# Reading an antibody interface with FlbD, swap by swap

A loop proline, with an aspartate beside it, marks this site on the flagellar protein FlbD from Actinomycetes. The binder is an antibody Fv. Every structure and binding outcome here is a computer prediction, with nothing measured.

Target: MITVTRLDSTRFAVNPDLIERIQESPDTTLHMVDGHVYVVREDMDAVIALVVDYRARVLGAAQALTSHAPAARTEV

Starting design: VH: QVQLTESGPGLVAPSQSLSITCTVSGFSLSTSTAHWVRQPPGKGLEWLVVILGDGSTNYNSALKSRLSISKDNSKSQVFLKMNSLQTDDTAMYYCARLFSKIYWGQGTTLTVSS VL: DIELTQSPATLSVTPGDSVSLSCRASQSIETQLHWYQQKSHESPRLLIKYARIRASGIPSRFSGSGSGTDFTLSINSVETEDFGMYFCQQDFGAPITFGGGTKLEIK

HC and LC mark the binder's heavy and light chains, each numbered sequentially, and residues without a prefix are the target's. At the start, the HC loops gather around P26 and D27, while LC CDR2 faces an acidic stretch from E42 to D53. Each mutant is made from the current lead and compared with it.

## HC K101M / LC E30L

Is this mutant expected to retain less affinity than the starting design?

Prediction: No, it holds more and becomes the current lead.

In CDR3, HC M101 gives up lysine's salt bridge to E24 but rests against both E24 and P26. In CDR1, LC L30 only grazes R11, losing glutamate's salt bridge. Nonpolar contact with the proline may outweigh those losses, though neither swap is tested alone.

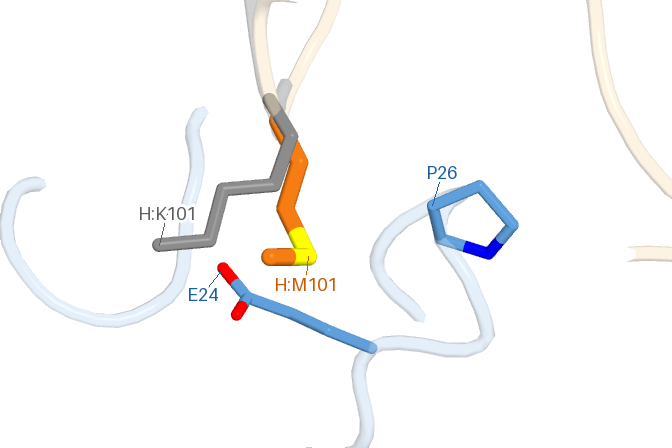
HC K101M beside E24 and P26, with the old side chain gray, the new one orange and target residues blue. These views use one predicted model apiece and draw its polar contacts as dashes; the text goes by what most predictions agree on, which may be fewer bonds.

## LC I53L/I96L

True or false: this mutant is predicted to bind less tightly than the current lead?

Prediction: False; binding is roughly equal, and the lead stays.

In CDR2, LC L53 keeps isoleucine's contact with A46 and A49 but leaves D45, apparently at little cost. LC position 96, in CDR3, makes no lasting target contact with either side chain.

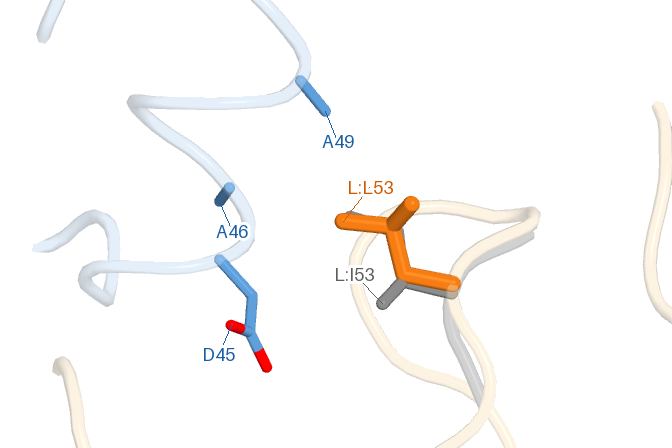
LC I53L beside D45, A46 and A49.

## LC Y50F

Could you say whether this swap is favourable for modelled binding?

Prediction: No, it is unfavourable.

Phenylalanine still lies against E42 and A46 from CDR2, but lacks the hydroxyl for tyrosine's hydrogen bond to the R41 backbone. That loss probably costs more than a new contact between HC F99 and L7 returns.

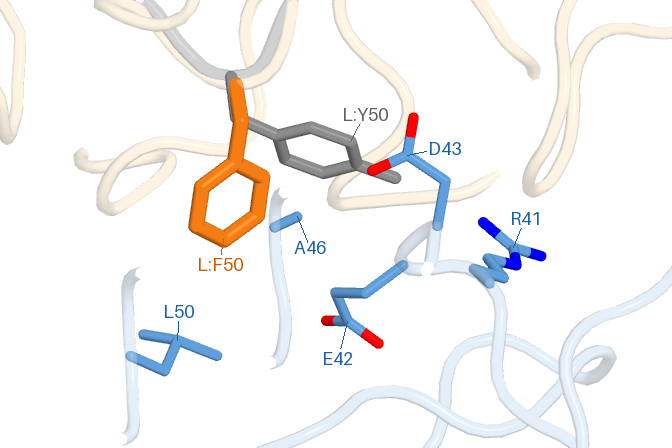
LC Y50F with target residues R41, E42, D43, A46 and L50.

## HC R97E / LC Y50L/I53S

In which direction, if any, does computed binding move?

Prediction: Steeply downward.

The mutant cannot be placed reliably, so only the old contacts offer clues. HC R97 in CDR3 pairs with D27, which glutamate would likely repel. The LC swaps remove the ring over E42 and A46 and shrink the side chain covering D45, A46 and A49. Any of these could contribute.

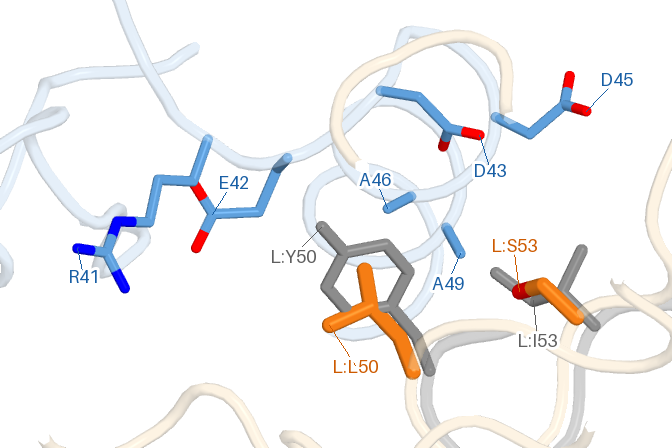
LC Y50L/I53S laid onto the lead's pose, near R41, E42, D45, A46 and A49.

## LC Y50M

Is predicted binding gained or reduced with methionine here?

Prediction: Greatly reduced.

Methionine reaches E42 and A46 but loses the hydrogen bond to R41. Phenylalanine loses it too and suffers less, which suggests that the flat, rigid ring has value of its own.

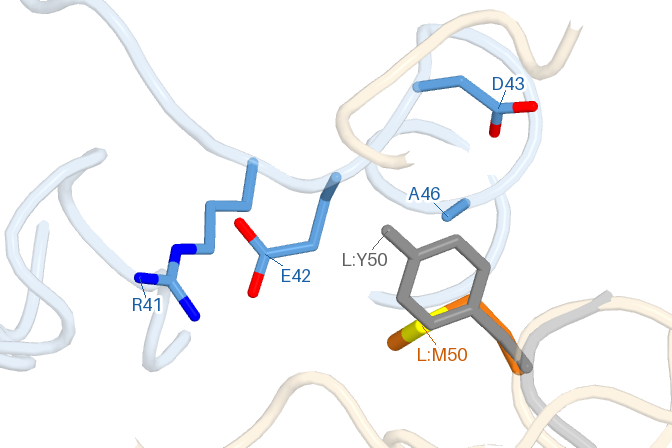
LC Y50M beside R41, E42, D43 and A46.

## HC S32R

Would dropping this swap mean missing a better predicted binder?

Prediction: No, drop it; binding declines sharply.

In the current lead, this CDR1 serine sits against P26 and hydrogen-bonds to the S25 backbone. Arginine yields no dependable pose, perhaps because it is too long for a spot so close to the loop.

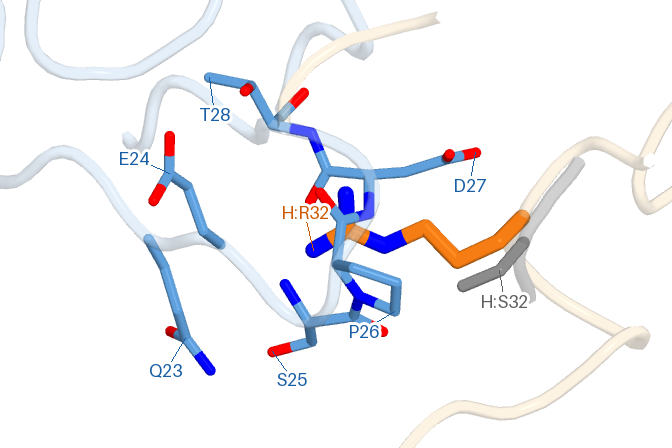
HC S32R laid onto the lead's pose, beside target residues Q23 through T28.

## HC T33H/M101P / LC L30E

Is this mutant expected to retain less affinity than the current lead?

Prediction: Yes, far less.

HC H33 in CDR1 loses threonine's backbone hydrogen bond to D27 and only brushes L7 and D27. HC P101 keeps P26 but leaves E24, while HC S32 and HC R97 slip off P26. LC E30 regains its salt bridge to R11, without rescuing the mutant. Proline may distort CDR3, but its effect is not isolated.

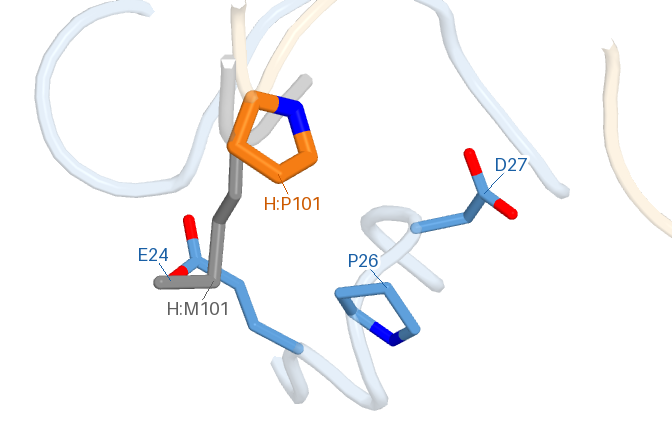
HC M101P beside E24, P26 and D27.

## HC S32E

True or false: this mutant is modelled to bind less tightly than the current lead?

Prediction: True, much less tightly.

With glutamate replacing the serine against S25 and P26, no trustworthy pose emerges. Nearby D27 might repel it, but since arginine also fails, size is the simpler shared explanation.

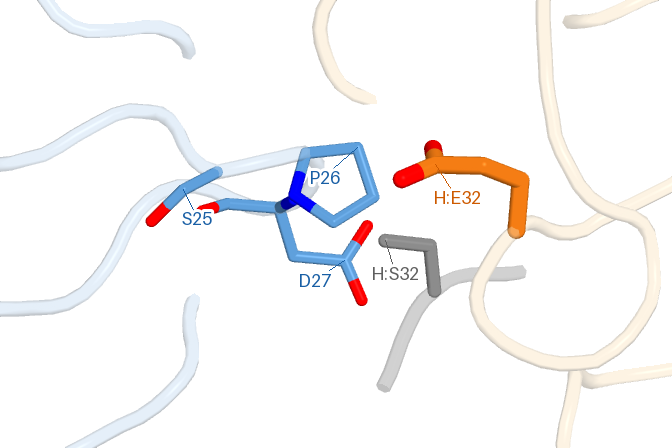
HC S32E beside S25, P26 and D27.

## HC T33Q / LC L30E/Q32H

Would you call these swaps favourable for predicted binding?

Prediction: Yes, favourable; this becomes the current lead.

HC Q33 hydrogen-bonds to D27, as threonine's backbone does, and also reaches L7. LC E30 restores the R11 salt bridge, while LC H32, like glutamine before it, only skims T5 and E42.

Nearby, HC S32 trades S25 and P26 for a hydrogen bond to D27, HC V2 meets P26, and HC L52 meets D8. These shifts and the restored bridge also appear in the unsuccessful mutant containing HC T33H, so they do not guarantee a gain. No single swap can take the credit.

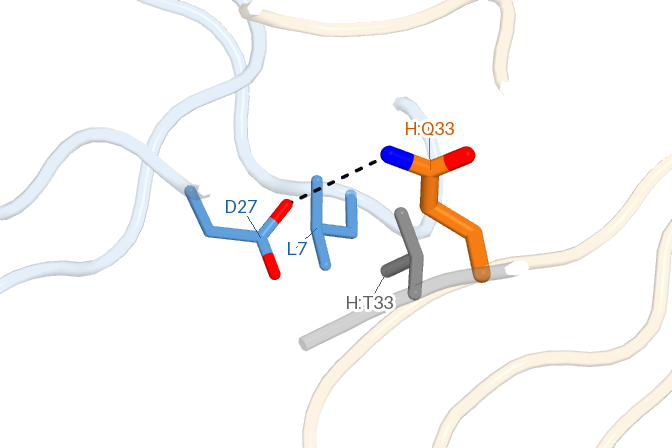
HC T33Q beside L7 and D27.

## HC R97S

Which way, if at all, does modelled binding shift?

Prediction: Downward, by a wide margin.

Arginine leans on P26 and forms a salt bridge with D27, whereas short, neutral serine holds neither. Other HC contacts with P26, L7 and D8 also disappear, suggesting that arginine helps seat the whole chain.

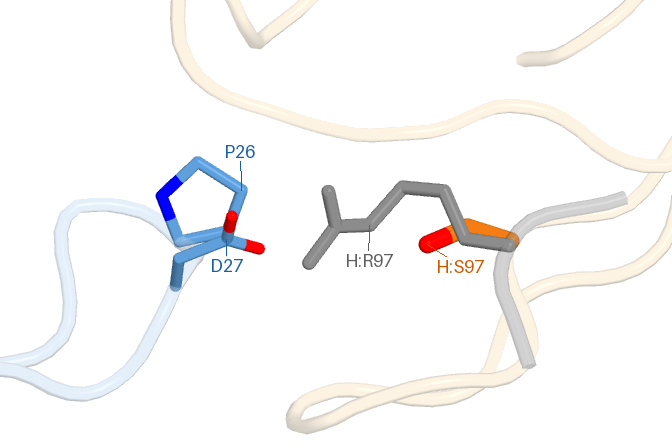
HC R97S beside P26 and D27.

## LC P95Q

Is computed binding gained or reduced with this swap?

Prediction: Gained, and the mutant becomes the current lead.

Neither residue at this CDR3 position touches the target consistently, so contacts do not explain the gain. Replacing proline might let the loop settle differently.

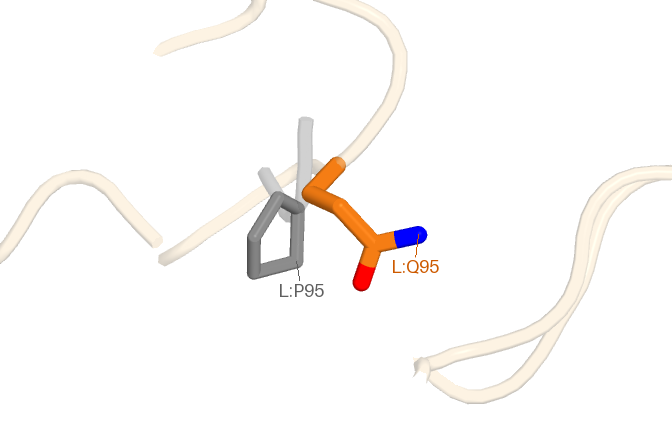
LC P95Q, with no target residue close enough to be drawn.

## LC K49L

If we leave this swap out, do we miss a better predicted binder?

Prediction: No; binding falls a long way.

Although it is a framework residue, LC K49 forms salt bridges with D43 and D45. Leucine offers these acids no charge partner, a likely reason that the mutant finds no convincing pose.

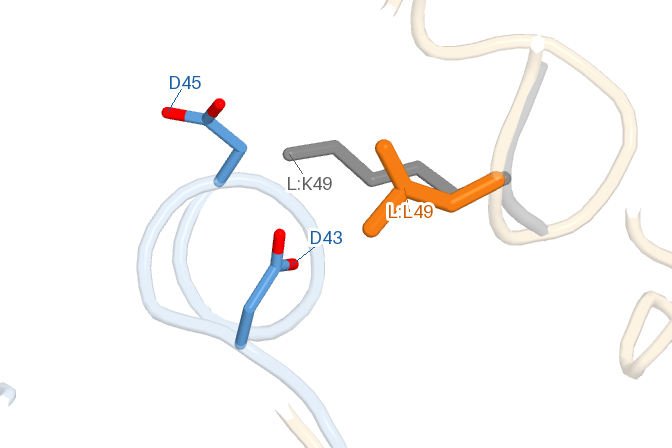
LC K49L laid onto the lead's pose, beside D43 and D45.

## HC I102V

Is this mutant expected to retain less affinity than the current lead?

Prediction: No, about the same, and the lead stays.

This CDR3 position has no stable target contact before or after losing a methyl group. LC K49 eases away from D45 but keeps its salt bridges.

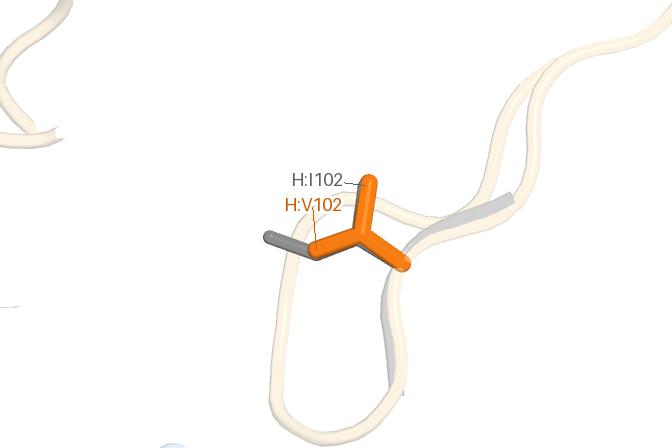
HC I102V, with no target residue near enough to show.

## HC Q33K/L52D/F99E

True or false: these swaps loosen predicted binding?

Prediction: True, severely.

The original side chains, one from each HC CDR, all lie against L7, with HC L52 also meeting D8 and HC F99 meeting R41. Surrounding a leucine with charges is probably costly, but the mutant's placement is uncertain and the swaps cannot be judged separately.

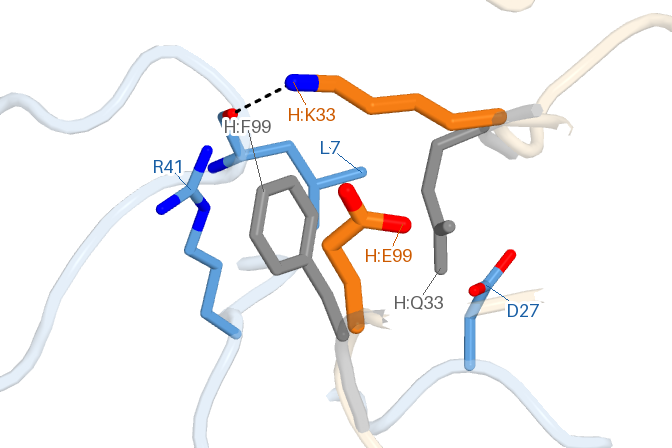
HC Q33K/F99E beside L7, D27 and R41.

## HC F99P / LC E30D/G93K

Could you say whether this combination favours modelled binding?

Prediction: No, it is strongly unfavourable.

HC P99 loses L7 and scarcely reaches R41. LC D30, shorter than glutamate, loses the R11 salt bridge. In CDR3, LC K93 gives up glycine's backbone hydrogen bond to R41 for glancing contact with S9 and R41. New hydrogen bonds from HC T31 to S25 and D27 evidently do not compensate.

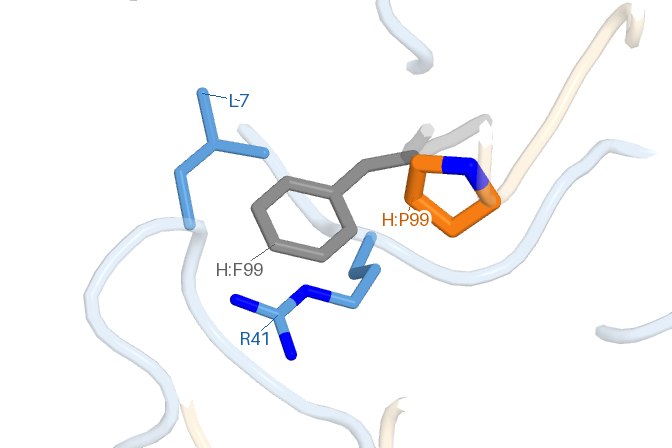
HC F99P beside L7 and R41.

## HC F27L/S32N / LC K49N

What is the direction of any change in predicted binding?

Prediction: Downward; it deteriorates greatly.

In CDR1, HC L27 keeps little of phenylalanine's contact with P26, and HC N32 rests on P26 instead of bonding to D27. LC N49 replaces the salt bridges to D43 and D45 with a hydrogen bond to D43. HC S100 also loses its bonds to the P26 and T28 backbones. The combined losses seem to outweigh new LC hydrogen bonds to R41 and E42.

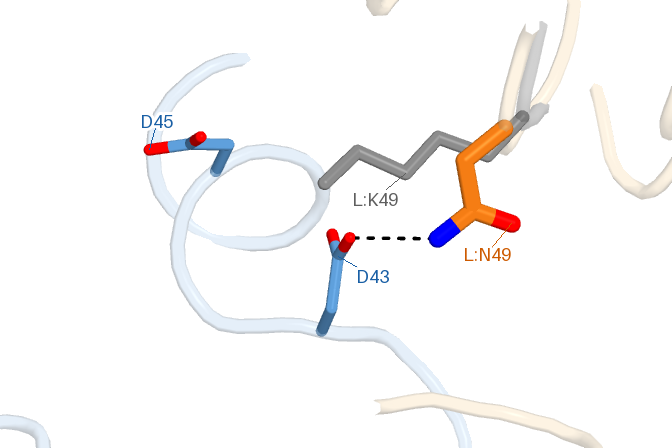
LC K49N beside D43 and D45.

## HC F99D

Is modelled binding gained or reduced with aspartate here?

Prediction: Heavily reduced.

Phenylalanine spans L7 and R41. An acid might seem a natural partner for arginine, yet no reliable pose results. Together with the mutants carrying glutamate or proline here, this suggests a need for a broad nonpolar surface.

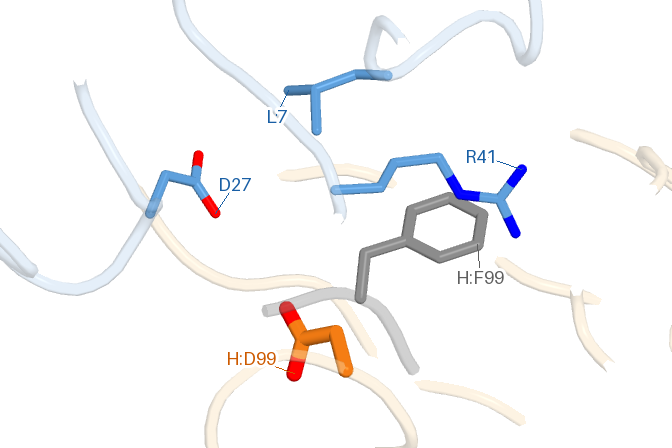
HC F99D beside L7, D27 and R41.

## The final design

The best design carries HC T33Q/K101M / LC Q32H/P95Q, with LC position 30 back at its original glutamate. It is predicted to bind far better than the start, and its interface is modelled with confidence.

Final sequence: VH: QVQLTESGPGLVAPSQSLSITCTVSGFSLSTSQAHWVRQPPGKGLEWLVVILGDGSTNYNSALKSRLSISKDNSKSQVFLKMNSLQTDDTAMYYCARLFSMIYWGQGTTLTVSS VL: DIELTQSPATLSVTPGDSVSLSCRASQSIETHLHWYQQKSHESPRLLIKYARIRASGIPSRFSGSGSGTDFTLSINSVETEDFGMYFCQQDFGAQITFGGGTKLEIK

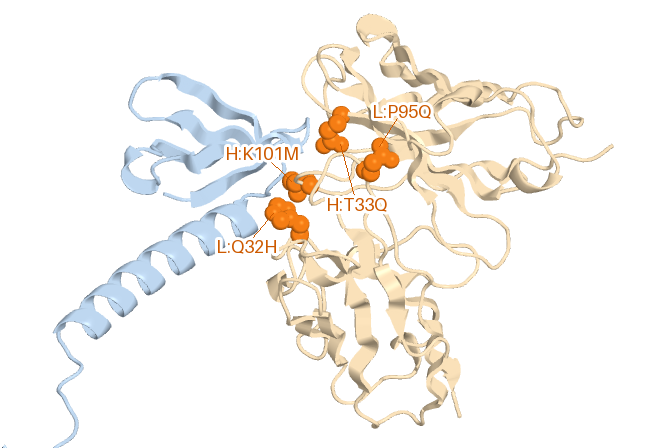
The final complex, with FlbD pale blue, the binder pale orange and side chains that differ from the start as orange spheres.

## What FlbD wants from a binder

The predictions favour positive charges that meet specific acids: HC R97 at D27, and LC K49 at D43 and D45. Replacing either alone is very costly. LC R52 pairs with D53, and HC S100 hydrogen-bonds to P26, T28 and R41, though neither is tested.

They also favour aromatic rings at HC 99, against L7 and R41, and at LC 50, against E42 and A46. Tyrosine does best at LC 50, although its hydrogen bond to R41 is absent from the final model. HC 32 appears to need a small side chain such as serine.

HC M101 over E24 and P26 and HC Q33 against L7 look well suited, but both arrive alongside other swaps. LC Q95 helps without evident target contact.

By these predictions, the things to avoid are long charged residues at HC 32, acids facing L7, and loss of either the aromatic rings or the positive anchors. Prolines in HC CDR3 also deserve caution, since they appear only in combinations that fare much worse.